# Mutating an antibody Fv against a bacterial GNAT acetyltransferase

A tyrosine on a strand near the target's N-terminus lay at the heart of this site, offering both its ring and its backbone to the antibody. The target was a bacterial acetyltransferase (GNAT) family protein, possibly a single domain of it. All structures and binding changes described here were predicted by computation, and none was observed experimentally.

Target: MITYRSEKEIDLEVFVDLYRRSTLGERRPVDDLSTMAAMLRHSDVLITAWDGDLLVGLARSLTDYAYVAYLADLAVDAAYQRRGIGRELVRLTRAALAPSCHPHPAGSPESQ

Starting Fv: VH: EVKLVESGGGLVQPGGSLKLSCATSGFTFSKDNMYWVRQNSEKRLEWVAFISHDGSKKFYADIVKGRFTISRDNAKNTLYLQMSRLKSEDTAMYYCTRSDRKKPYNHSGRGEMSDWGQGTLVTVSA VL: DIQMTQTTSSLSASLGDRVTISCRASQDISEYLNWYQQKPDGTVKLLIFYTILLNSGVPSRFSGSGSGTDYSLTISNLEQEDIATYFCQQGYSKSLTFGGGTKLEIL

Here is the predicted structure of the unmutated complex.
């Protein structure tokens, strides 16, 4: 059973490990822990997907909560693809953003 | 540790007035939306009022409009509910509740009441 | 106002069981549905918001589902601490409303 949370209180190592297990790990600075920590700390909307205690997906967005939003990262564990996790993460992200916000996806691979 | 402590409940006659307070600690009060919710003797929960983090928006349940006023003092980390023209149906346990405004923006004012106080009892009886 | 109905007022189950609590709205509430737990001592906690998002510190044995007018809370692997009354609440309209509650007892 996959569960979803909206919180930034995850360990940096857990956050980085998901990137490494996803296709996004090849395009993010996963070996630069100070940059990865800043990415986690400064995310405005972070939606996470879990299989028990295992982080298996996330959607990370930046927003002014008024007019614009930017979906910076969509990461899904490669072993968990084709289960609709990426679609659900995007749906929850859109629901979190005000209707007047205009999300600007980063061009990251869809995990559908 | 988040704490919400209600006070000011008591016995009051119909037509009377009462002011409830909710002292808060353990979070940045001025950044969070706040609510009052009541629970009657039949255990039914009923939303009473909402106030935004800066006090600029206030919403009330129809059954209390014009009789109750929600307010906050961000310098004192305190939420208030001024109740007037009290009726027997206002008898309930009154809870102060907090909604973390850092939750998804589109959910503001939608109840997501992450923390609740212990409540203060208001009894309206002759 | 949007009426929230929990048809089951009381439910009994055994430790380790899986239970589902239902909640129905009188109109489409677009997944703006929250779940609360009230312990016997009166303590209230938010379990789930926006139908499926687990609140901080809530165990993963709790999960939510639903859309439109029909919503559910599922508790897997029941534990003694899950003895409580469970309330749904819609946040679609500014006039927030709660279901009547479902009391869970463990044998």
């Amino acid at each position: 059973m996959i569960t979803y949370r909206s919180e930034k209180e995850i360990d940096l190592e857990v956050f980085v490990d998901l990137y490494r297990r996803s296709t996004l790990g090849e395009r993010r600075p996963v070996d630069d822990l100070s940059t990865m920590a800043a990415m986690l700390r400064h995310s405005d909307v972070l939606i996470t997907a879990w299989d028990g205690d295992l982080l298996v997906g996330l959607a990370r967005s930046l927003t002014d909560y008024a007019y614009v939003a930017y979906l910076a990262d969509l990461a899904v564990d490669a072993a968990y693809q084709r289960r609709g996790i990426g679609r659900e993460l995007v749906r929850l992200t859109r629901a979190a953003l005000a209707p007047s916000c205009h999300p600007h996806p980063a061009g990251s691979p869809e995990s559908q | 540790e988040v704490k919400l402590v209600e006070s000011g409940g008591g016995l009051v006659q119909p037509g009377g007035s009462l002011k409830l307070s909710c002292a808060t600690s353990g979070f940045t009060f001025s950044k969070d939306n706040m609510y009052w919710v009541r629970q009657n003797s039949e255990k039914r929960l009923e939303w009473v009022a909402f106030i935004s983090h800066d006090g600029s928006k206030k919403f009330y349940a129809d059954i209390v409009k014009g009789r109750f006023t929600i307010s906050r003092d961000n310098a004192k980390n305190t939420l208030y509910l001024q109740m007037s023209r009290l009726k027997s149906e206002d008898t309930a346990m009154y809870y102060c509740t907090r909604s973390d405004r850092k939750k998804p923006y589109n959910h503001s004012g939608r109840g997501e009441m992450s923390d609740w106080g212990q409540g203060t009892l208001v009894t309206v009886s002759a | 106002d949007i009426q929230m109905t929990q048809t089951t007022s009381s439910l009994s189950a055994s430790l380790g069981d899986r239970v589902t609590i239902s909640c129905r709205a009188s109109q489409d509430i677009s997944e703006y549905l929250n779940w609360y737990q009230q312990k016997p001592d009166g303590t209230v906690k938010l379990l789930i918001f926006y139908t499926i998002l687990l609140n901080s510190g809530v165990p993963s044995r709790f999960s939510g589902s639903g859309s439109g007018t029909d919503y559910s809370l599922t508790i897997s692997n029941l534990e003694q601490e899950d003895i409580a009354t469970y309330f749904c609440q819609q946040g679609y309209s500014k006039s927030l409303t709660f279901g009547g509650g479902t009391k869970l007892e463990i044998l």

HC and LC mark the antibody's heavy and light chains, each numbered sequentially. Residues without a chain label belong to the target.

At the start, CDR-L2 lay along the strand from T3 to R5 and reached across to the helix carrying L92 and A95. CDR-H3 rested on A96 and S6. Each variant was compared with its parent, the best design up to that point.

## LC L54F

Relative to the parent, LC L54F was predicted to disfavor complex formation. The leucine had packed against T3 and R5 while its backbone hydrogen-bonded to that of Y4. Phenylalanine kept the hydrogen bond and T3 but lost R5, suggesting that a rigid ring fitted the strand less well. The pose shifted and LC L53 left S6. A new salt bridge from HC K102 to E9 and a hydrogen bond from LC Y32 to the A95 backbone did not compensate.

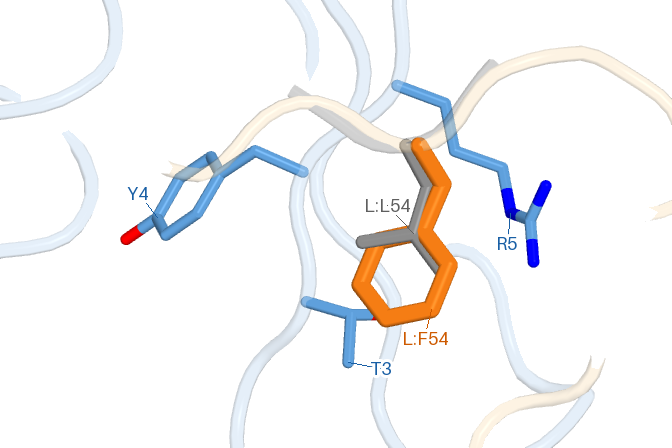
LC L54F beside T3, Y4 and R5, with the old side chain gray, the new one orange and target residues blue. In every panel, a dashed line is a polar contact in that particular model; the discussion ignores those that don't recur across predictions.

## LC N55S

The Fv bearing LC N55S was modelled to engage the target far less tightly than the parent. Residue 55 had made a backbone hydrogen bond with R5, whereas the serine only grazed it. The pose moved, separating LC I52 from Y4 and LC L53 from S6. Asparagine may have helped hold CDR-L2 in the shape that matched the strand.

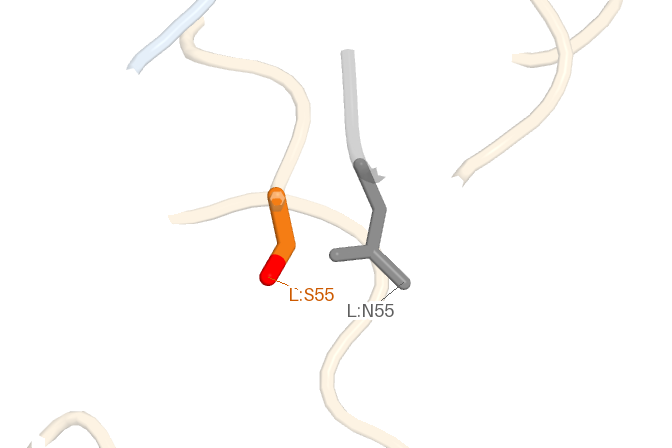
Close-up of LC N55S, with no target residue near enough to draw.

## LC I52Y

LC I52Y probably made a much worse binder, according to the prediction. Isoleucine had nestled against Y4, E88 and L92, where strand met helix. With tyrosine, the complex could not be placed reliably. The broad ring may have been awkward in this space, although no contacts were available to show it.

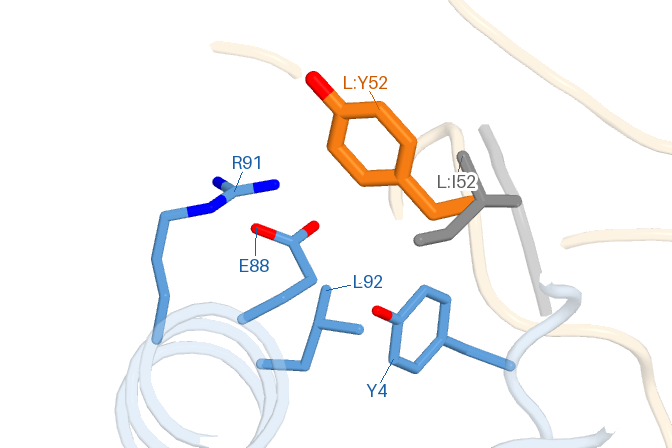
LC I52Y with Y4, E88, R91 and L92.

## LC F49R and LC S56E

Together, LC F49R and LC S56E appeared to weaken the computed complex greatly. The framework phenylalanine had packed on S6 and the serine had hydrogen-bonded to E7, but the variant gave no dependable pose. Glutamate might have repelled E7, or arginine might have been a poor substitute for an aromatic surface. The two effects could not be separated.

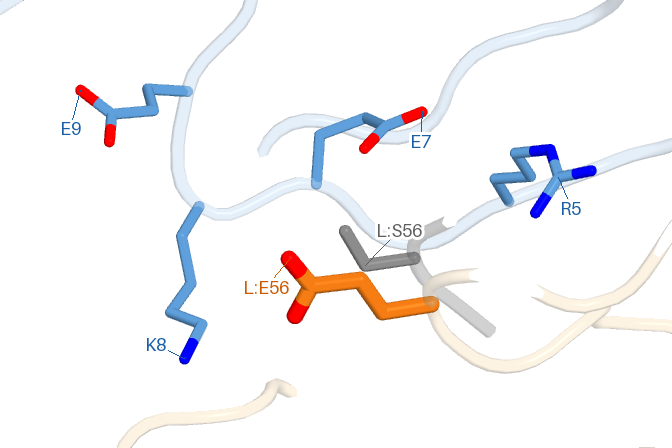
LC S56E with R5, E7, K8 and E9.

## HC N106K and LC Y50F

With HC N106K and LC Y50F, the Fv was expected to bind less tightly than the parent. Neither asparagine nor lysine at HC 106 touched the target consistently. At LC 50, the ring still packed on L92 and A95 without its hydroxyl. The pose shifted, but the contacts did not account for the loss.

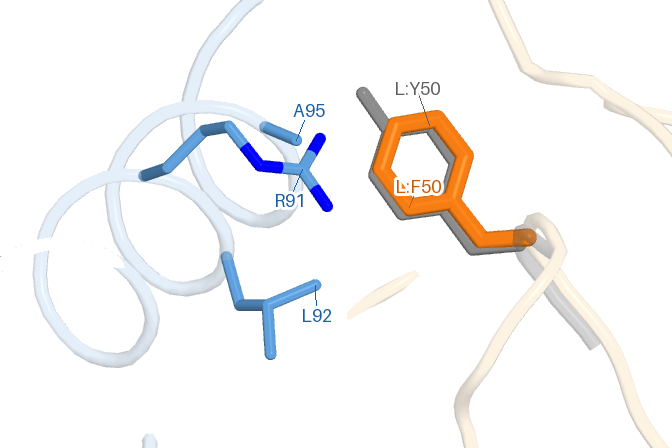
LC Y50F beside R91, L92 and A95.

## LC Y50F and LC S56N

The pairing of LC Y50F with LC S56N was predicted to be a worse binder. The ring again stayed on L92 and A95, while asparagine gave up the serine's hydrogen bond to E7 and merely brushed R5 and E7. HC D100 gained a salt bridge with K8, and LC L53 lost S6. The missing hydrogen bond was a plausible cause, though LC Y50F, common to both losing pairs, may have contributed.

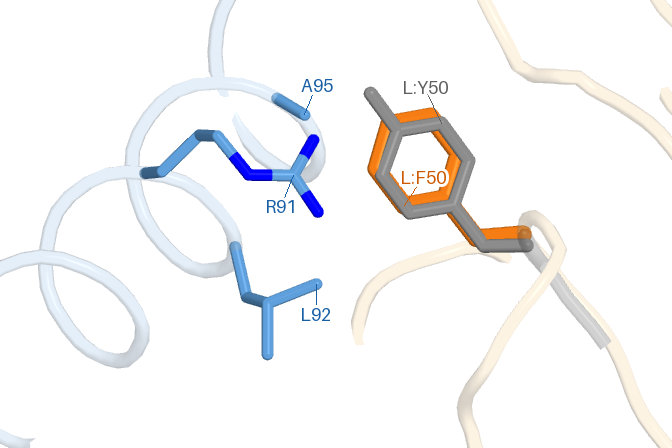
LC Y50F with the target's R91, L92 and A95.

## HC Y105E and LC L54F

Compared with the parent, HC Y105E plus LC L54F strongly disfavored complex formation in the model. The tyrosine had only skimmed A96, the leucine had gripped the strand, and the variant had no credible pose. Since LC L54F alone had cost less, the glutamate probably added to the damage, perhaps by bringing charge to a largely nonpolar patch.

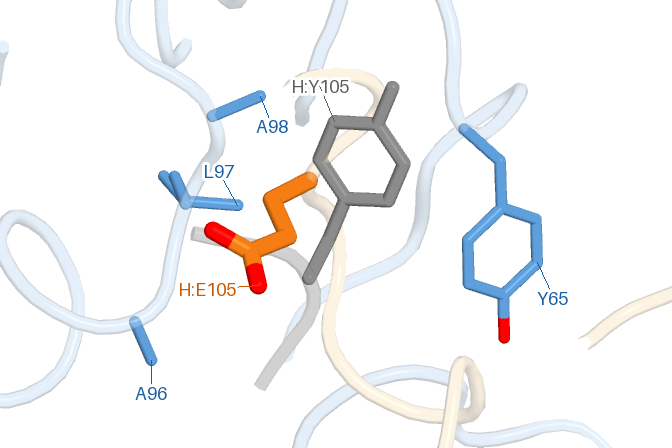
HC Y105E with Y65, A96, L97 and A98.

## HC Y105V

The Fv carrying HC Y105V had a far weaker predicted hold on the target. Valine made no lasting contact, and the pose changed. HC K102 reached Y65 and LC L54 gained a backbone hydrogen bond with S6, but HC R98 approached the like-charged K8, LC I52 left Y4 and LC L53 left S6. Because the tyrosine had scarcely touched the target, an indirect effect seemed likely: branching close to the backbone may have reshaped CDR-H3.

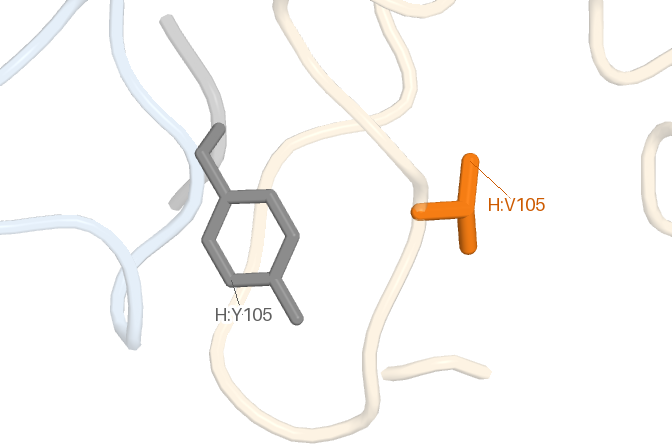
HC Y105V, with the old binder laid onto the new pose and no target residue near enough to draw.

## HC Y105L and HC H107L

HC Y105L with HC H107L probably gave a better binder, as computed, and this variant became the parent. Histidine 107 had packed only on A96; in the shifted pose, leucine covered A95 as well, a sensible match for exposed alanine methyl groups. Leucine 105 had no consistent contact. HC N106 now hydrogen-bonded to the backbone of A96, L97 and A98, so the loop may have seated better as a whole. Neither mutation could be credited alone.

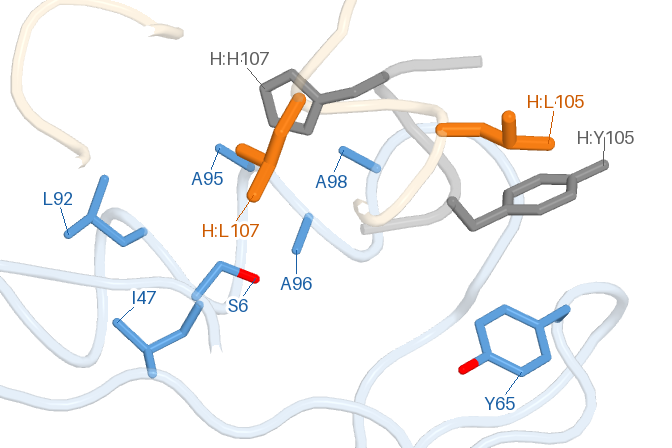
HC Y105L and HC H107L with target residues including Y65, L92, A95 and A96.

## LC L54W

Against the new parent, LC L54W was predicted to hinder complex formation severely. Where leucine had packed on T3 and R5 and paired its backbone with Y4, tryptophan yielded no trustworthy pose. Taken with the phenylalanine result, this suggested that aromatic bulk did not suit the position.

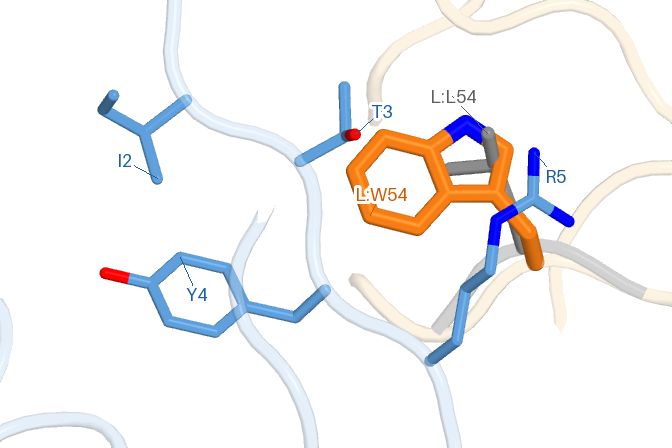
LC L54W laid onto the earlier design's pose, with I2, T3, Y4 and R5.

## HC N106L and LC F49S

The Fv bearing HC N106L and LC F49S was computed to bind much less tightly. Leucine kept packing on A96 but, lacking an amide, lost the hydrogen bonds to the backbone of A96, L97 and A98. LC 49 hardly touched S6 before or after, although serine may have removed support within the Fv.

The pose shifted, HC P104 left A96 and LC S63 left M1. HC D100 gained a salt bridge with K8 and HC R110 a hydrogen bond to the target's H104, while HC R98 came unfavorably near K8. Losing the amide was the likeliest cause, but it was not isolated.

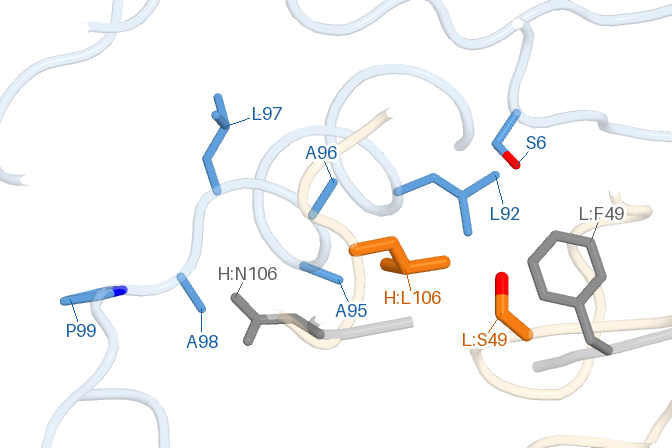
HC N106L and LC F49S with target residues including S6, A96, L97 and A98.

## HC P104I and LC L53S

The model marked HC P104I with LC L53S as a much worse binder. Proline had rested on A96, and leucine had bridged Y4, R5, S6 and L92. No reliable pose emerged. Serine would have removed much of that central nonpolar surface, and replacing proline could have loosened CDR-H3, so either might have been responsible.

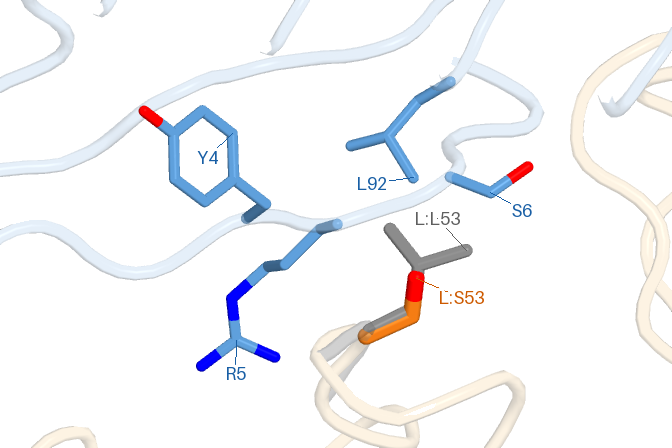
LC L53S laid onto the earlier design's pose, with Y4, R5, S6 and L92.

## LC I52M

Relative to the parent, LC I52M was predicted to favor complex formation, and it was carried forward. Methionine packed on Y4, E88 and L92, just as isoleucine had, so the contacts alone did not explain the gain. Its slender, flexible side chain may have filled the space between strand and helix more comfortably.

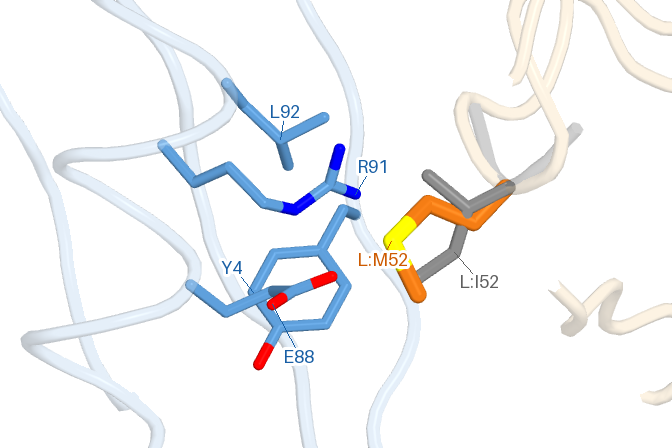
LC I52M among Y4, E88, R91 and L92.

## LC M52Y

With LC M52Y, the modelled Fv engaged the target less tightly than its methionine parent. Tyrosine kept L92 but abandoned Y4 and E88 to pack against and hydrogen-bond with R91. LC E31 gained a salt bridge with R91, while LC L53 lost L92. As the earlier tyrosine variant had suggested, the ring seemed ill suited to the space, and the new polar contacts apparently did not repay the lost packing.

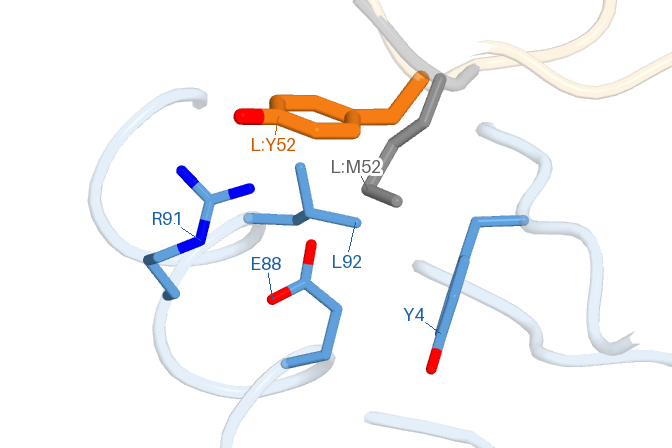
LC M52Y with Y4, E88, R91 and L92.

## HC N33D and HC L105F

HC N33D with HC L105F was probably a worse binder by prediction. Position 33, in CDR-H1, had no regular target contact in either form. In this parent, leucine 105 packed on Y65, and phenylalanine did too. The contacts left open whether the added charge or the larger ring was at fault.

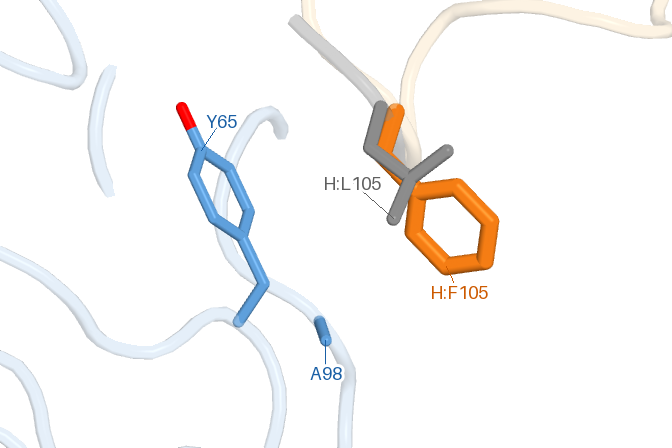
HC L105F with Y65 and A98.

## HC L105T

HC L105T appeared to disfavor the computed complex relative to the parent. Threonine lost the packing on Y65 and only brushed S100. It was probably too short and polar to replace leucine against that ring, and it shared the branching near the backbone of the valine tried earlier.

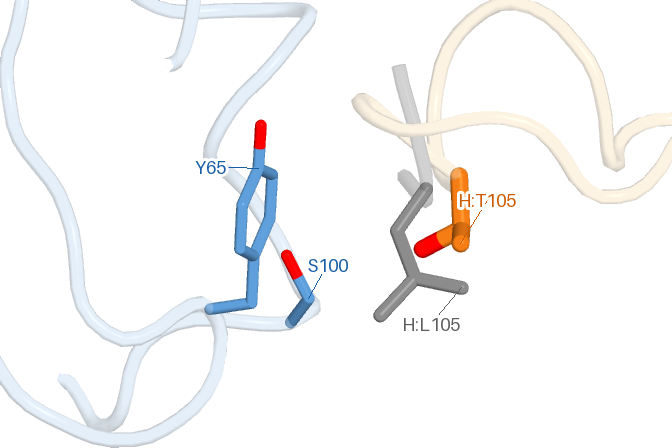
HC L105T with Y65 and S100.

## HC N106G and LC L53I

The Fv bearing HC N106G and LC L53I was expected to hold the target far less tightly. Asparagine had packed on A96, L97 and A98 and hydrogen-bonded to their backbone; glycine made only a backbone hydrogen bond with A96. Isoleucine retained R5, S6 and L92 but lost Y4, and the pose shifted. Both mutations removed contacts, so the blame could not be assigned.

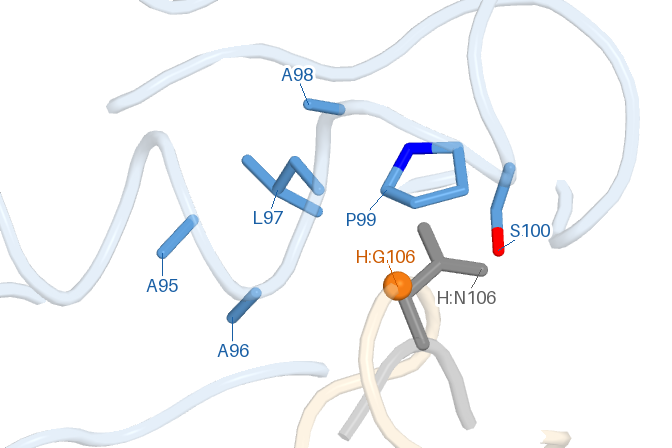
HC N106G with the target stretch from A95 to S100.

## The final design

The best design combined HC Y105L, HC H107L and LC I52M. It was predicted to bind better than the starting Fv, with moderate confidence in the modelled interface.

Final Fv: VH: EVKLVESGGGLVQPGGSLKLSCATSGFTFSKDNMYWVRQNSEKRLEWVAFISHDGSKKFYADIVKGRFTISRDNAKNTLYLQMSRLKSEDTAMYYCTRSDRKKPLNLSGRGEMSDWGQGTLVTVSA VL: DIQMTQTTSSLSASLGDRVTISCRASQDISEYLNWYQQKPDGTVKLLIFYTMLLNSGVPSRFSGSGSGTDYSLTISNLEQEDIATYFCQQGYSKSLTFGGGTKLEIL

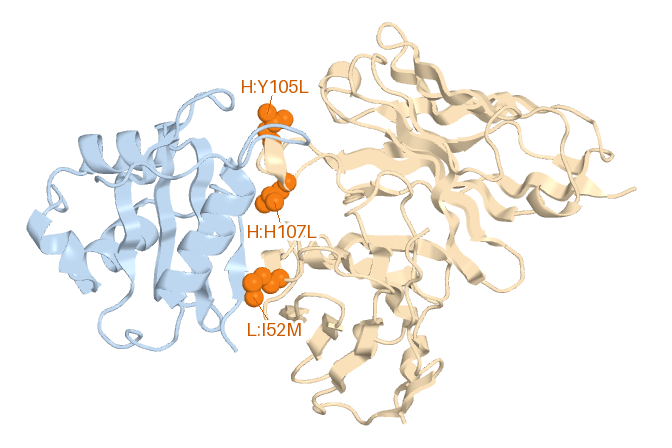
The final complex, with the target pale blue, the Fv pale orange and the side chains that differ from the start as orange spheres.

## What this target wanted

Along the strand and neighboring helix, the predictions favored aliphatic side chains on CDR-L2: methionine at LC 52 against Y4, E88 and L92, leucine at LC 53 spanning strand and helix, and leucine at LC 54, whose backbone paired with Y4. They also favored keeping asparagine at LC 55. LC Y50 covered L92 and A95, though its hydroxyl was never tested alone.

At the helix end, they favored a polar anchor among nonpolar neighbors. HC N106 hydrogen-bonded to the backbone of A96, L97 and A98, with HC P104 on S6 and A96, HC L105 on Y65 and HC L107 on A95 and A96. The evidence for HC 104, 106 and 107, and for LC 53, came from paired mutations.

The predictions argued against aromatic rings at LC 52 and 54, short branched residues at HC 105 and, less certainly, removing the HC 106 amide or placing an acid near E7. New salt bridges at the rim did not rescue variants that had lost central packing.